# Fitting a helical minibinder to a cyclophilin-like domain

A protein surface that mixes aromatic rings with charged groups poses a chemical problem. Covering the rings releases water and is usually favorable, but covering a nearby charge is costly unless it gains a new partner. Here a 68-residue minibinder faced such a surface on a cyclophilin-like domain-containing protein from Propionibacteriales.

Target sequence: MTSRWTGRLRPTRHLTVAVPAILLAACAQGPAGTQPIATEESGSPVPATPTTLQPSTSQPSTEDGDPVTTIRITIDDQVLTAQLANNPTAEDLAAQLPLNLSIRDFNRLEKVAKLPRPLTMEGVPAGDDPQINDLGYYAPSGDLVFYYGDVGYFDGIVRIGRFSAQDMGLIERQPDGRQIRIERG

Starting binder: MELTYEEFYEEYYDDVVELAKEKGYDLSEEENENLIEAVYEFYQKAIEYGKNGADQLRYMVYLVLWEQ

A model of the two together, with the target as the first chain:
Amino acid sequence: MTSRWTGRLRPTRHLTVAVPAILLAACAQGPAGTQPIATEESGSPVPATPTTLQPSTSQPSTEDGDPVTTIRITIDDQVLTAQLANNPTAEDLAAQLPLNLSIRDFNRLEKVAKLPRPLTMEGVPAGDDPQINDLGYYAPSGDLVFYYGDVGYFDGIVRIGRFSAQDMGLIERQPDGRQIRIERG
Amino acid sequence: MELTYEEFYEEYYDDVVELAKEKGYDLSEEENENLIEAVYEFYQKAIEYGKNGADQLRYMVYLVLWEQ
């Protein structure tokens, strides 16, 4: 739908009138949903530097027809590289390249860029727990995501690539609205 | 297991309003009504991918507000 919630008012007409009469809402306040915080915490105990998906040998001379295993991201004069995961969602991203996107920080854990069209979810898990330095896709919003913080498991996340810590650190420091260019590597 | 809009509203409206305030938005009542409608639409999309709706509420509210 439109990515702006600004207000598609629903015609909820006359029903709203009946609500105010009830102090009931007032009582719902009890618990202070204060912070039981706990939101949990499992920081992943294992620093996942992975088991790498370093399929490596991929310094190809990107001729047409070769599989895409890396992408390059240019920010100003700096070039960064991600290794793509071997899954259909990552391939679908590569099929759209090149792209020029604007990134913005979200929640001090990730940078986010809206994709021009959704990526396929065929053949990938329903959700995932991305690791720091991952490139991901969040299907419910259609966003490409650069994870520099630990966000935990969410249905709808697909892990589609990975940066070095140095390159992700450069992404993390970008201001809101920074334009990036993404190309096949 | 998917909540109807009325059930979602009843359960989460106060939380949605509070989350918007935490993010720095000072919304009118009409704007809060529009917000929870948008969050519900997003919830419906998210639940297609899994069942952790309540654990995703903060993320959904913040993302809906962020995309203005």

Every structure and effect described here came from a model's prediction, not from measurement. Each mutant was made from, and compared with, the best design so far, called the parent. All replacements were in the binder, and target residues are marked as such.

## Helices 2 and 3 and the loop between them

The first mutant was A46G+Y59E. The model could not place the starting binder reliably, so neither old residue had contacts to assign. The predicted effect was negative, and the placement stayed uncertain. Glycine tends to loosen a helix and glutamate trades a ring for a charge, but no contacts were available to explain the result.

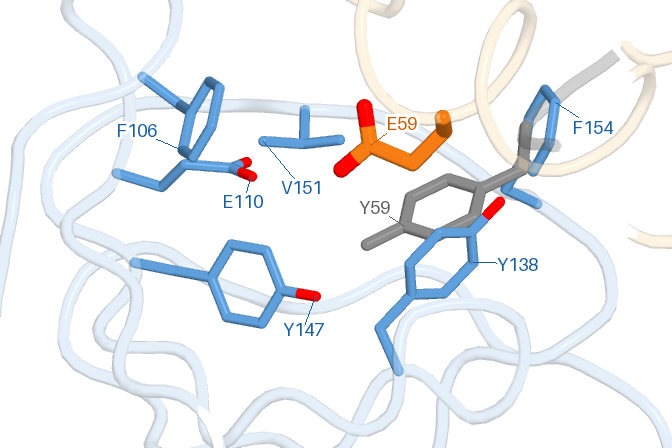
Y59E is shown with target F106, E110, Y138 and F154, with the old side chain in gray, the new one in orange and target residues in blue. In every panel, a dashed line is a polar contact in that particular model; the discussion ignores those that don't recur across predictions.

A38R+K51R+Y59T changed helix 2, the loop and helix 3, again at positions without known partners. It was predicted to be harmful. No dependable binding mode emerged, leaving the cause open.

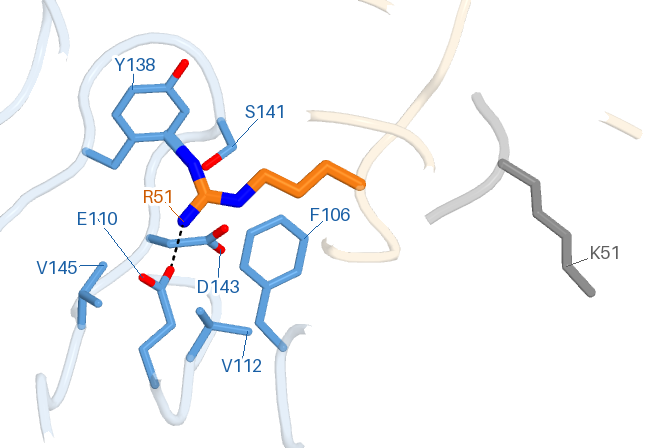
K51R is shown with target F106, E110, Y138 and D143.

Y59F+V64L removed a hydroxyl and enlarged an aliphatic side chain in helix 3 of the same unplaced parent. By the model, this mutant was less likely to bind. It too found no settled position, so the starting design remained the parent.

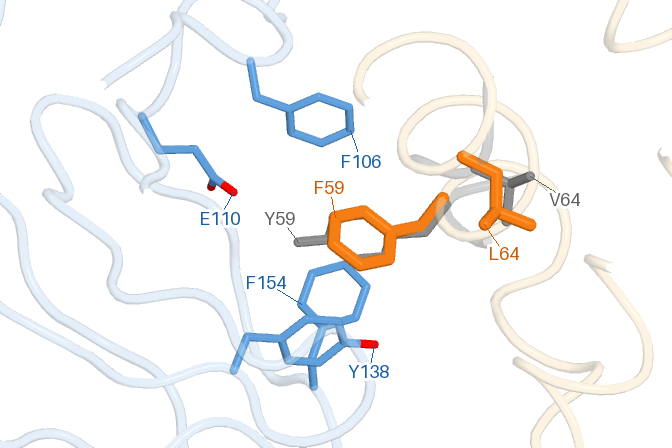
Y59F+V64L is shown with target F106, E110, Y138 and F154.

A46V+R58Q enlarged a small side chain in helix 2 and removed a charge from helix 3, neither with an assigned contact. The predicted effect was strongly positive, and this mutant became the parent. The binder now had a defined position, with V46 against target P140, while Q58 had no lasting partner. Valine plausibly offered the proline ring more nonpolar surface than alanine could, although an indirect contribution from R58Q could not be excluded.

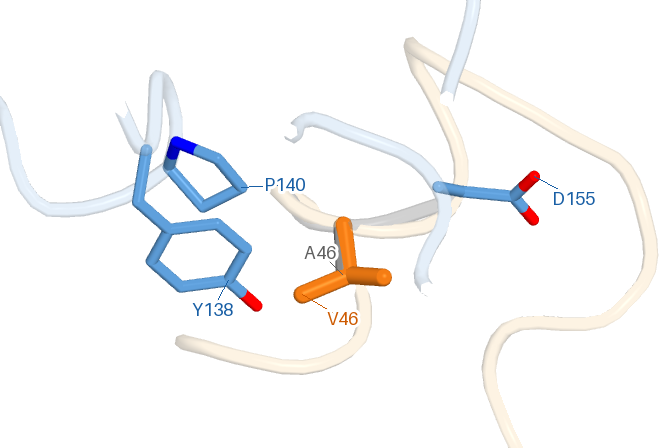
A46V is shown with target Y138, P140 and D155.

## Charged side chains around the rim

E31D+E41D shortened two acidic side chains. E31 had rested on target L15, and E41 had grazed target W5. The pair was predicted to be harmless but of no clear benefit, and the parent was kept. The binder shifted: D31 met target L9, D41 lost contact, and Y25 and L35 settled on target P11 and W5, respectively. These exchanges may have roughly cancelled.

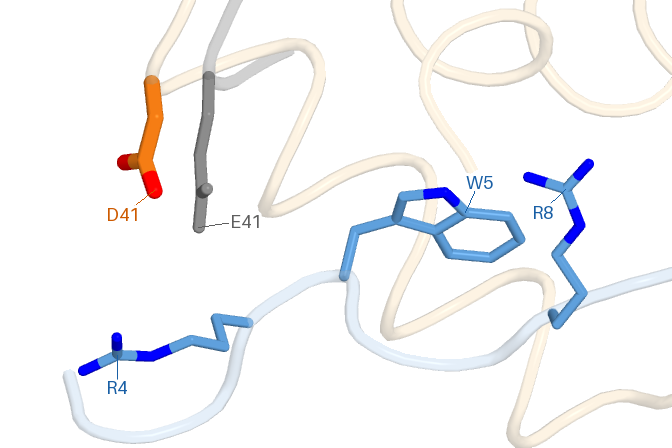
E41D is shown with target R4, W5 and R8.

In K45A+E67K, the old lysine had brushed target P140, and the old glutamate had lain near the like charge of target D143. The replacements were predicted to weaken binding. K67 did form a salt bridge with target D143, but A45 made no stable contact and the binder moved. The movement or the loss of K45 may have cost more than the new ion pair returned.

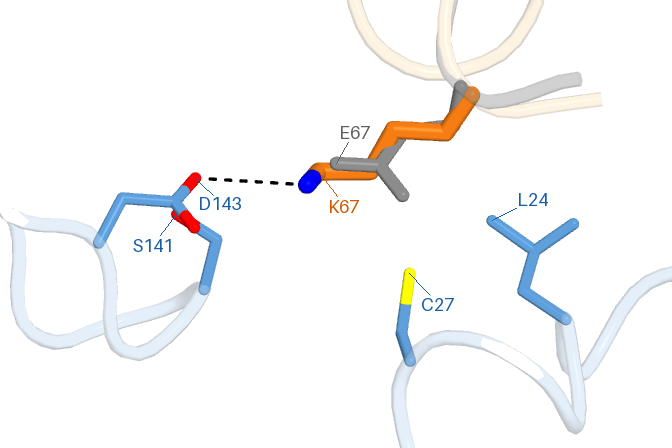
E67K is shown with target L24, C27, S141 and D143.

## Helix 3 and the target's strands

K51N+Y62N+W66M changed a loop lysine that skimmed target D155, along with two aromatics. Y62 had lain on target F106. W66 had covered target R104, D105, F106 and V112, with one hydrogen bond from its backbone to target R104 and another to the backbone of target D105. The predicted effect was strongly negative. In the shifted complex, N51 still skimmed target D155, N62 still met target F106, and E67 gained a salt bridge to target K114. M66 kept much of the packing but neither hydrogen bond. Losing those bonds and two broad rings was a likely cause, though the cost could not be divided among the replacements.

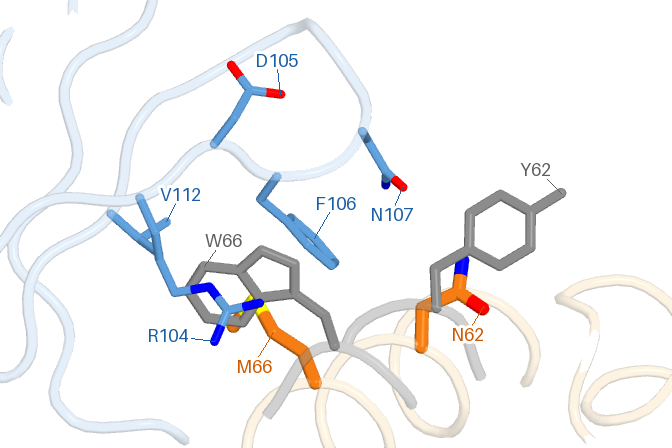
Y62N+W66M is shown with target R104, D105, F106, N107 and V112.

## The side facing the target's N-terminal segment

E31K+L35M reversed the charge that lay against target L15 and replaced a leucine with no regular partner. The mutant was less likely to bind, by the model. The binder shifted and neither new residue held a contact, so losing the packing at position 31 may have contributed.

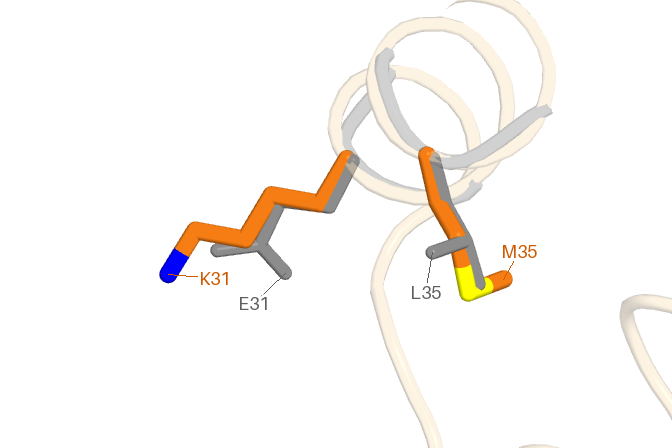
E31K+L35M is shown, with no target residue near enough to draw.

N34R+E41I+V64I replaced an unengaged asparagine, the glutamate that grazed target W5 and a valine packed against that same tryptophan. The combination was predicted to be harmful. The binder took up a different position, with R34 and I41 free of the target and I64 just reaching target L23. Larger hydrophobic groups did not ensure better packing, although so broad a rearrangement obscured the cause.

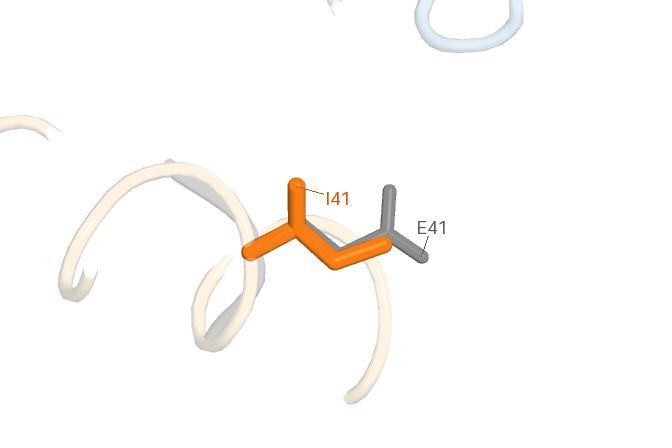
E41I is shown, with no target residue close enough to include.

## Around target F106 and its neighbors

G50R+Y62L replaced a loop glycine lightly touching target D155 and the tyrosine on target F106. It was predicted to weaken binding greatly, and the binder could no longer be placed with confidence. Leucine may have been a poor substitute for a flat ring, or the loop may have needed the backbone angles that glycine permits.

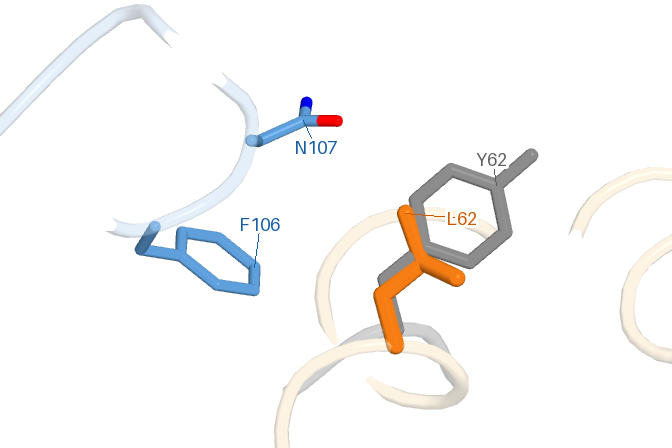
Y62L is shown with target F106 and N107.

E37S+Y62F+Q68Y changed the same tyrosine, together with residues that had glancing contacts with target R8 (E37) and target L9 (Q68). The predicted effect was negative. After a shift, S37 was unengaged, F62 still lay on target F106, and Y68 packed against target W5. The loss was smaller than in the mutants carrying N62 or L62, consistent with a preference for a ring there, but the accompanying replacements differed.

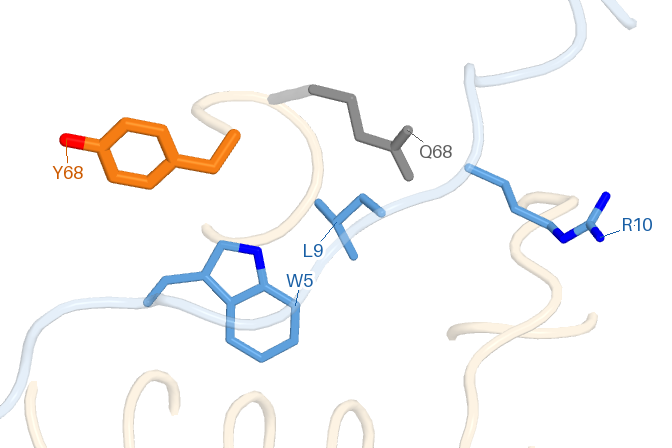
Q68Y is shown with target W5, L9 and R10.

N34D+L63K introduced two charges. N34 had no persistent contact, whereas L63 had packed against target F106 and Y138. The pair was predicted to strengthen binding and was carried forward. K63 stayed on target F106 while adding a hydrogen bond to target S141 and a salt bridge to target D143. D34 just reached target R4, and as the binder shifted, Y59 lost a hydrogen bond to target E110. Lysine probably suited this boundary because its carbon chain can cover a ring while its charged tip serves polar neighbors, though it was never tested without N34D.

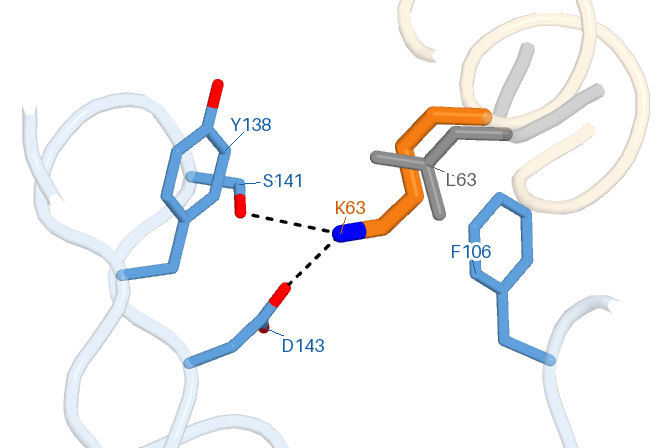
L63K is shown with target F106, Y138, S141 and D143.

## The end of helix 2 and the target's loops

In L35E+Y49H, the old leucine had no stable partner, while Y49 had nestled among target M121, A139, P140, D155 and G156. By the model, this mutant was far less likely to bind than the new parent, and it had no reliable placement. The smaller, more polar histidine may have covered that patch poorly, and a charge at position 35 may also have disturbed the binder's own packing.

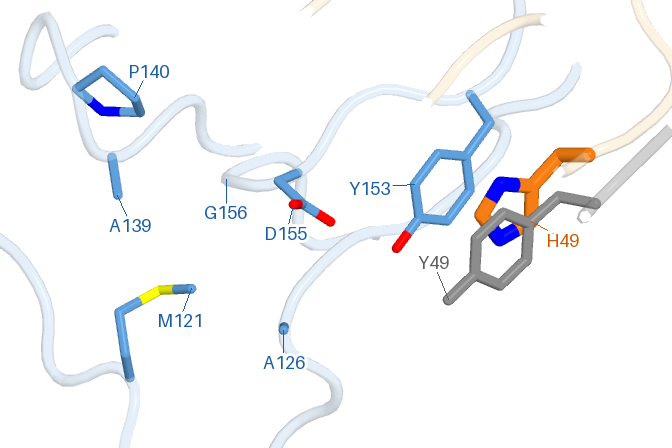
Y49H is shown with target M121, A139, P140, D155 and G156.

Y49I+W66D replaced that tyrosine and the tryptophan spanning target R104, D105, F106 and V112. The predicted effect was large and negative. I49 met a smaller patch made of target A126, P140 and G156, while D66 touched target F106 and formed a salt bridge to target R104. The shifted binder gained hydrogen bonds from the N52 backbone to target D155 and from Y59 to target E110, but lost the one from K63 to target S141. The new polar links apparently could not make up for two large aromatic surfaces.

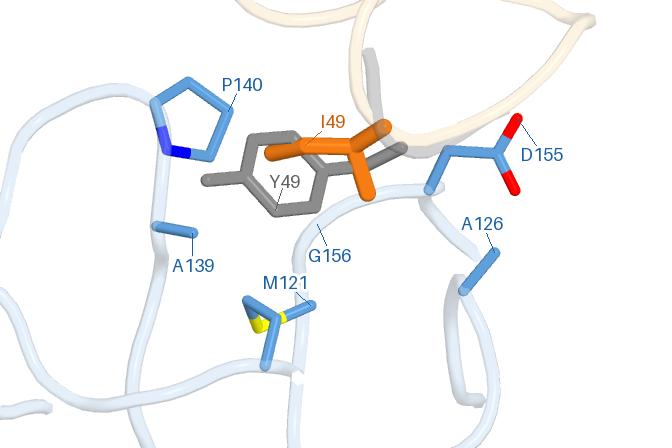
Y49I is shown with target M121, A126, A139, P140, D155 and G156.

## The binder's loop and the edges of the site

K51L+Q68V made two polar positions hydrophobic. The K51 backbone had hydrogen-bonded to target D155, and Q68 had rested on target L9. The pair was predicted to be harmful. L51 packed against target A126 and D155, V68 met target W5 and L9, and Q56 bonded to the backbone of target D155. The shift even drew E67 away from target D143. However, the backbone bond at position 51 and the contact of Y49 with target G156 were lost, and this mixed picture did not clearly explain the result.

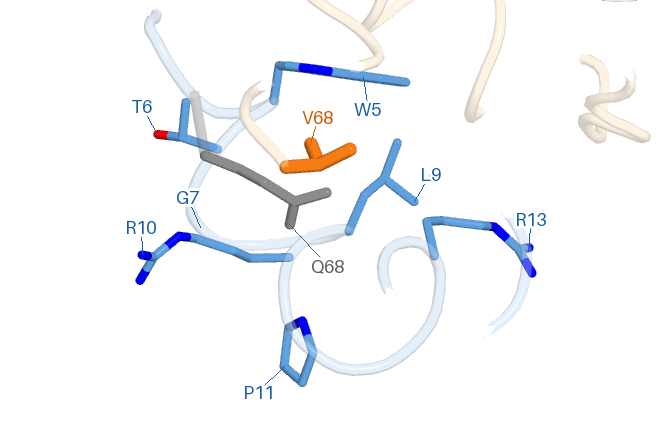
Q68V is shown with target W5, L9 and neighboring residues.

A38E+K51P+G53A replaced an alanine grazing target W5, the lysine bonded through its backbone to target D155, and a glycine without a steady partner. The combination was predicted to be helpful and became the parent. The new residues made only light contacts, E38 with target R4, and P51 and A53 with target D155. Yet the binder shifted, and the unchanged N52 now packed on target D155 and hydrogen-bonded to it through both backbone and side chain. Proline and alanine restrict the backbone more than the residues they replaced, so they may have held N52 in place, though neither was tested alone.

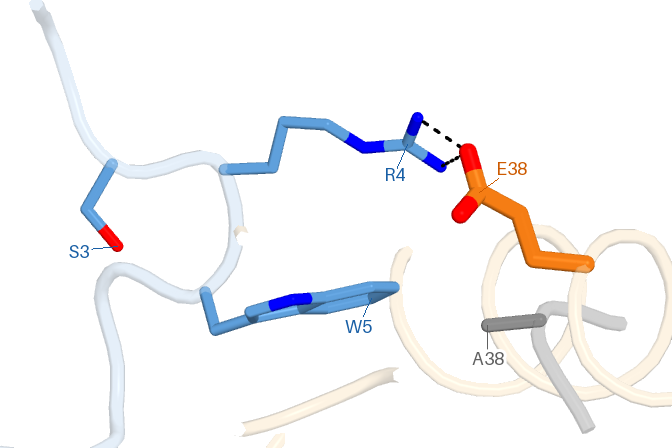
A38E is shown with target S3, R4 and W5.

## Along target R104 to N107

K23F+W66Q replaced a helix 1 lysine that hydrogen-bonded to target N107 and the tryptophan lying across target R104, D105, F106 and V112. It was predicted to weaken binding sharply. F23 held no contact, Q66 only brushed target R104, and K63 lost its bond to target S141. As with methionine and aspartate, glutamine probably could not reproduce tryptophan's combination of breadth and hydrogen bonding, although the loss of K23 may have shared the cost.

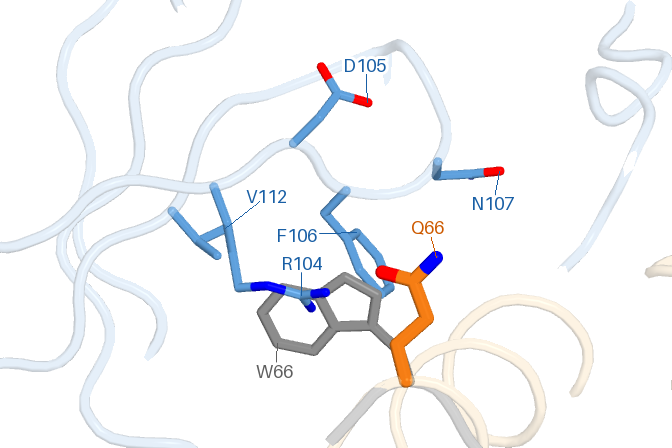
W66Q is shown with target R104, D105, F106, N107 and V112.

## The interface as a whole

The best design carried N34D+A38E+A46V+K51P+G53A+R58Q+L63K. Its interface was confidently predicted, and by the model it was far more likely to bind than the starting binder.

Final binder: MELTYEEFYEEYYDDVVELAKEKGYDLSEEENEDLIEEVYEFYQKVIEYGPNAADQLQYMVYKVLWEQ

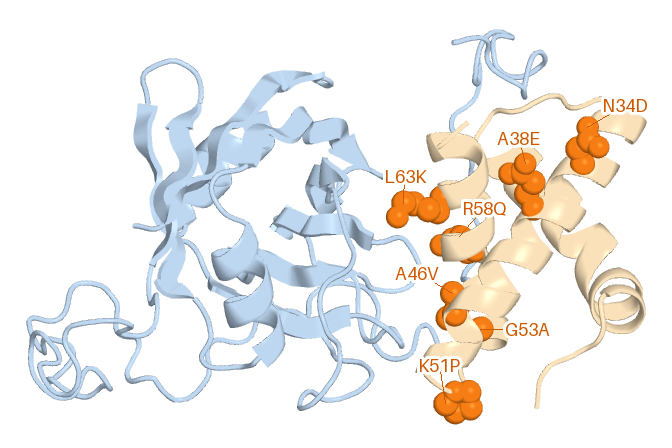
The final complex is shown with the target in pale blue, the binder in pale orange and side chains that differ from the start as orange spheres.

Because replacements always came in groups, the preferences of single positions remained inferences. On the target's strands, the predictions favored broad aromatics: W66 across target R104 to F106 and V112, Y62 on target F106, and Y59 among target F106, Y138 and F154. Around target P140, they favored nonpolar packing by F42, V46 and the large ring of Y49.

At the polar edges, they favored lysine at 63 for target S141 and D143, N52 in a probably stiffer loop for target D155, and a hydrogen-bond donor such as K23 for target N107. They disfavored mutants that gave up the aromatics at 49, 62 or 66, and a new salt bridge or extra hydrophobic bulk at the rim did not pay when existing contacts were lost along with it.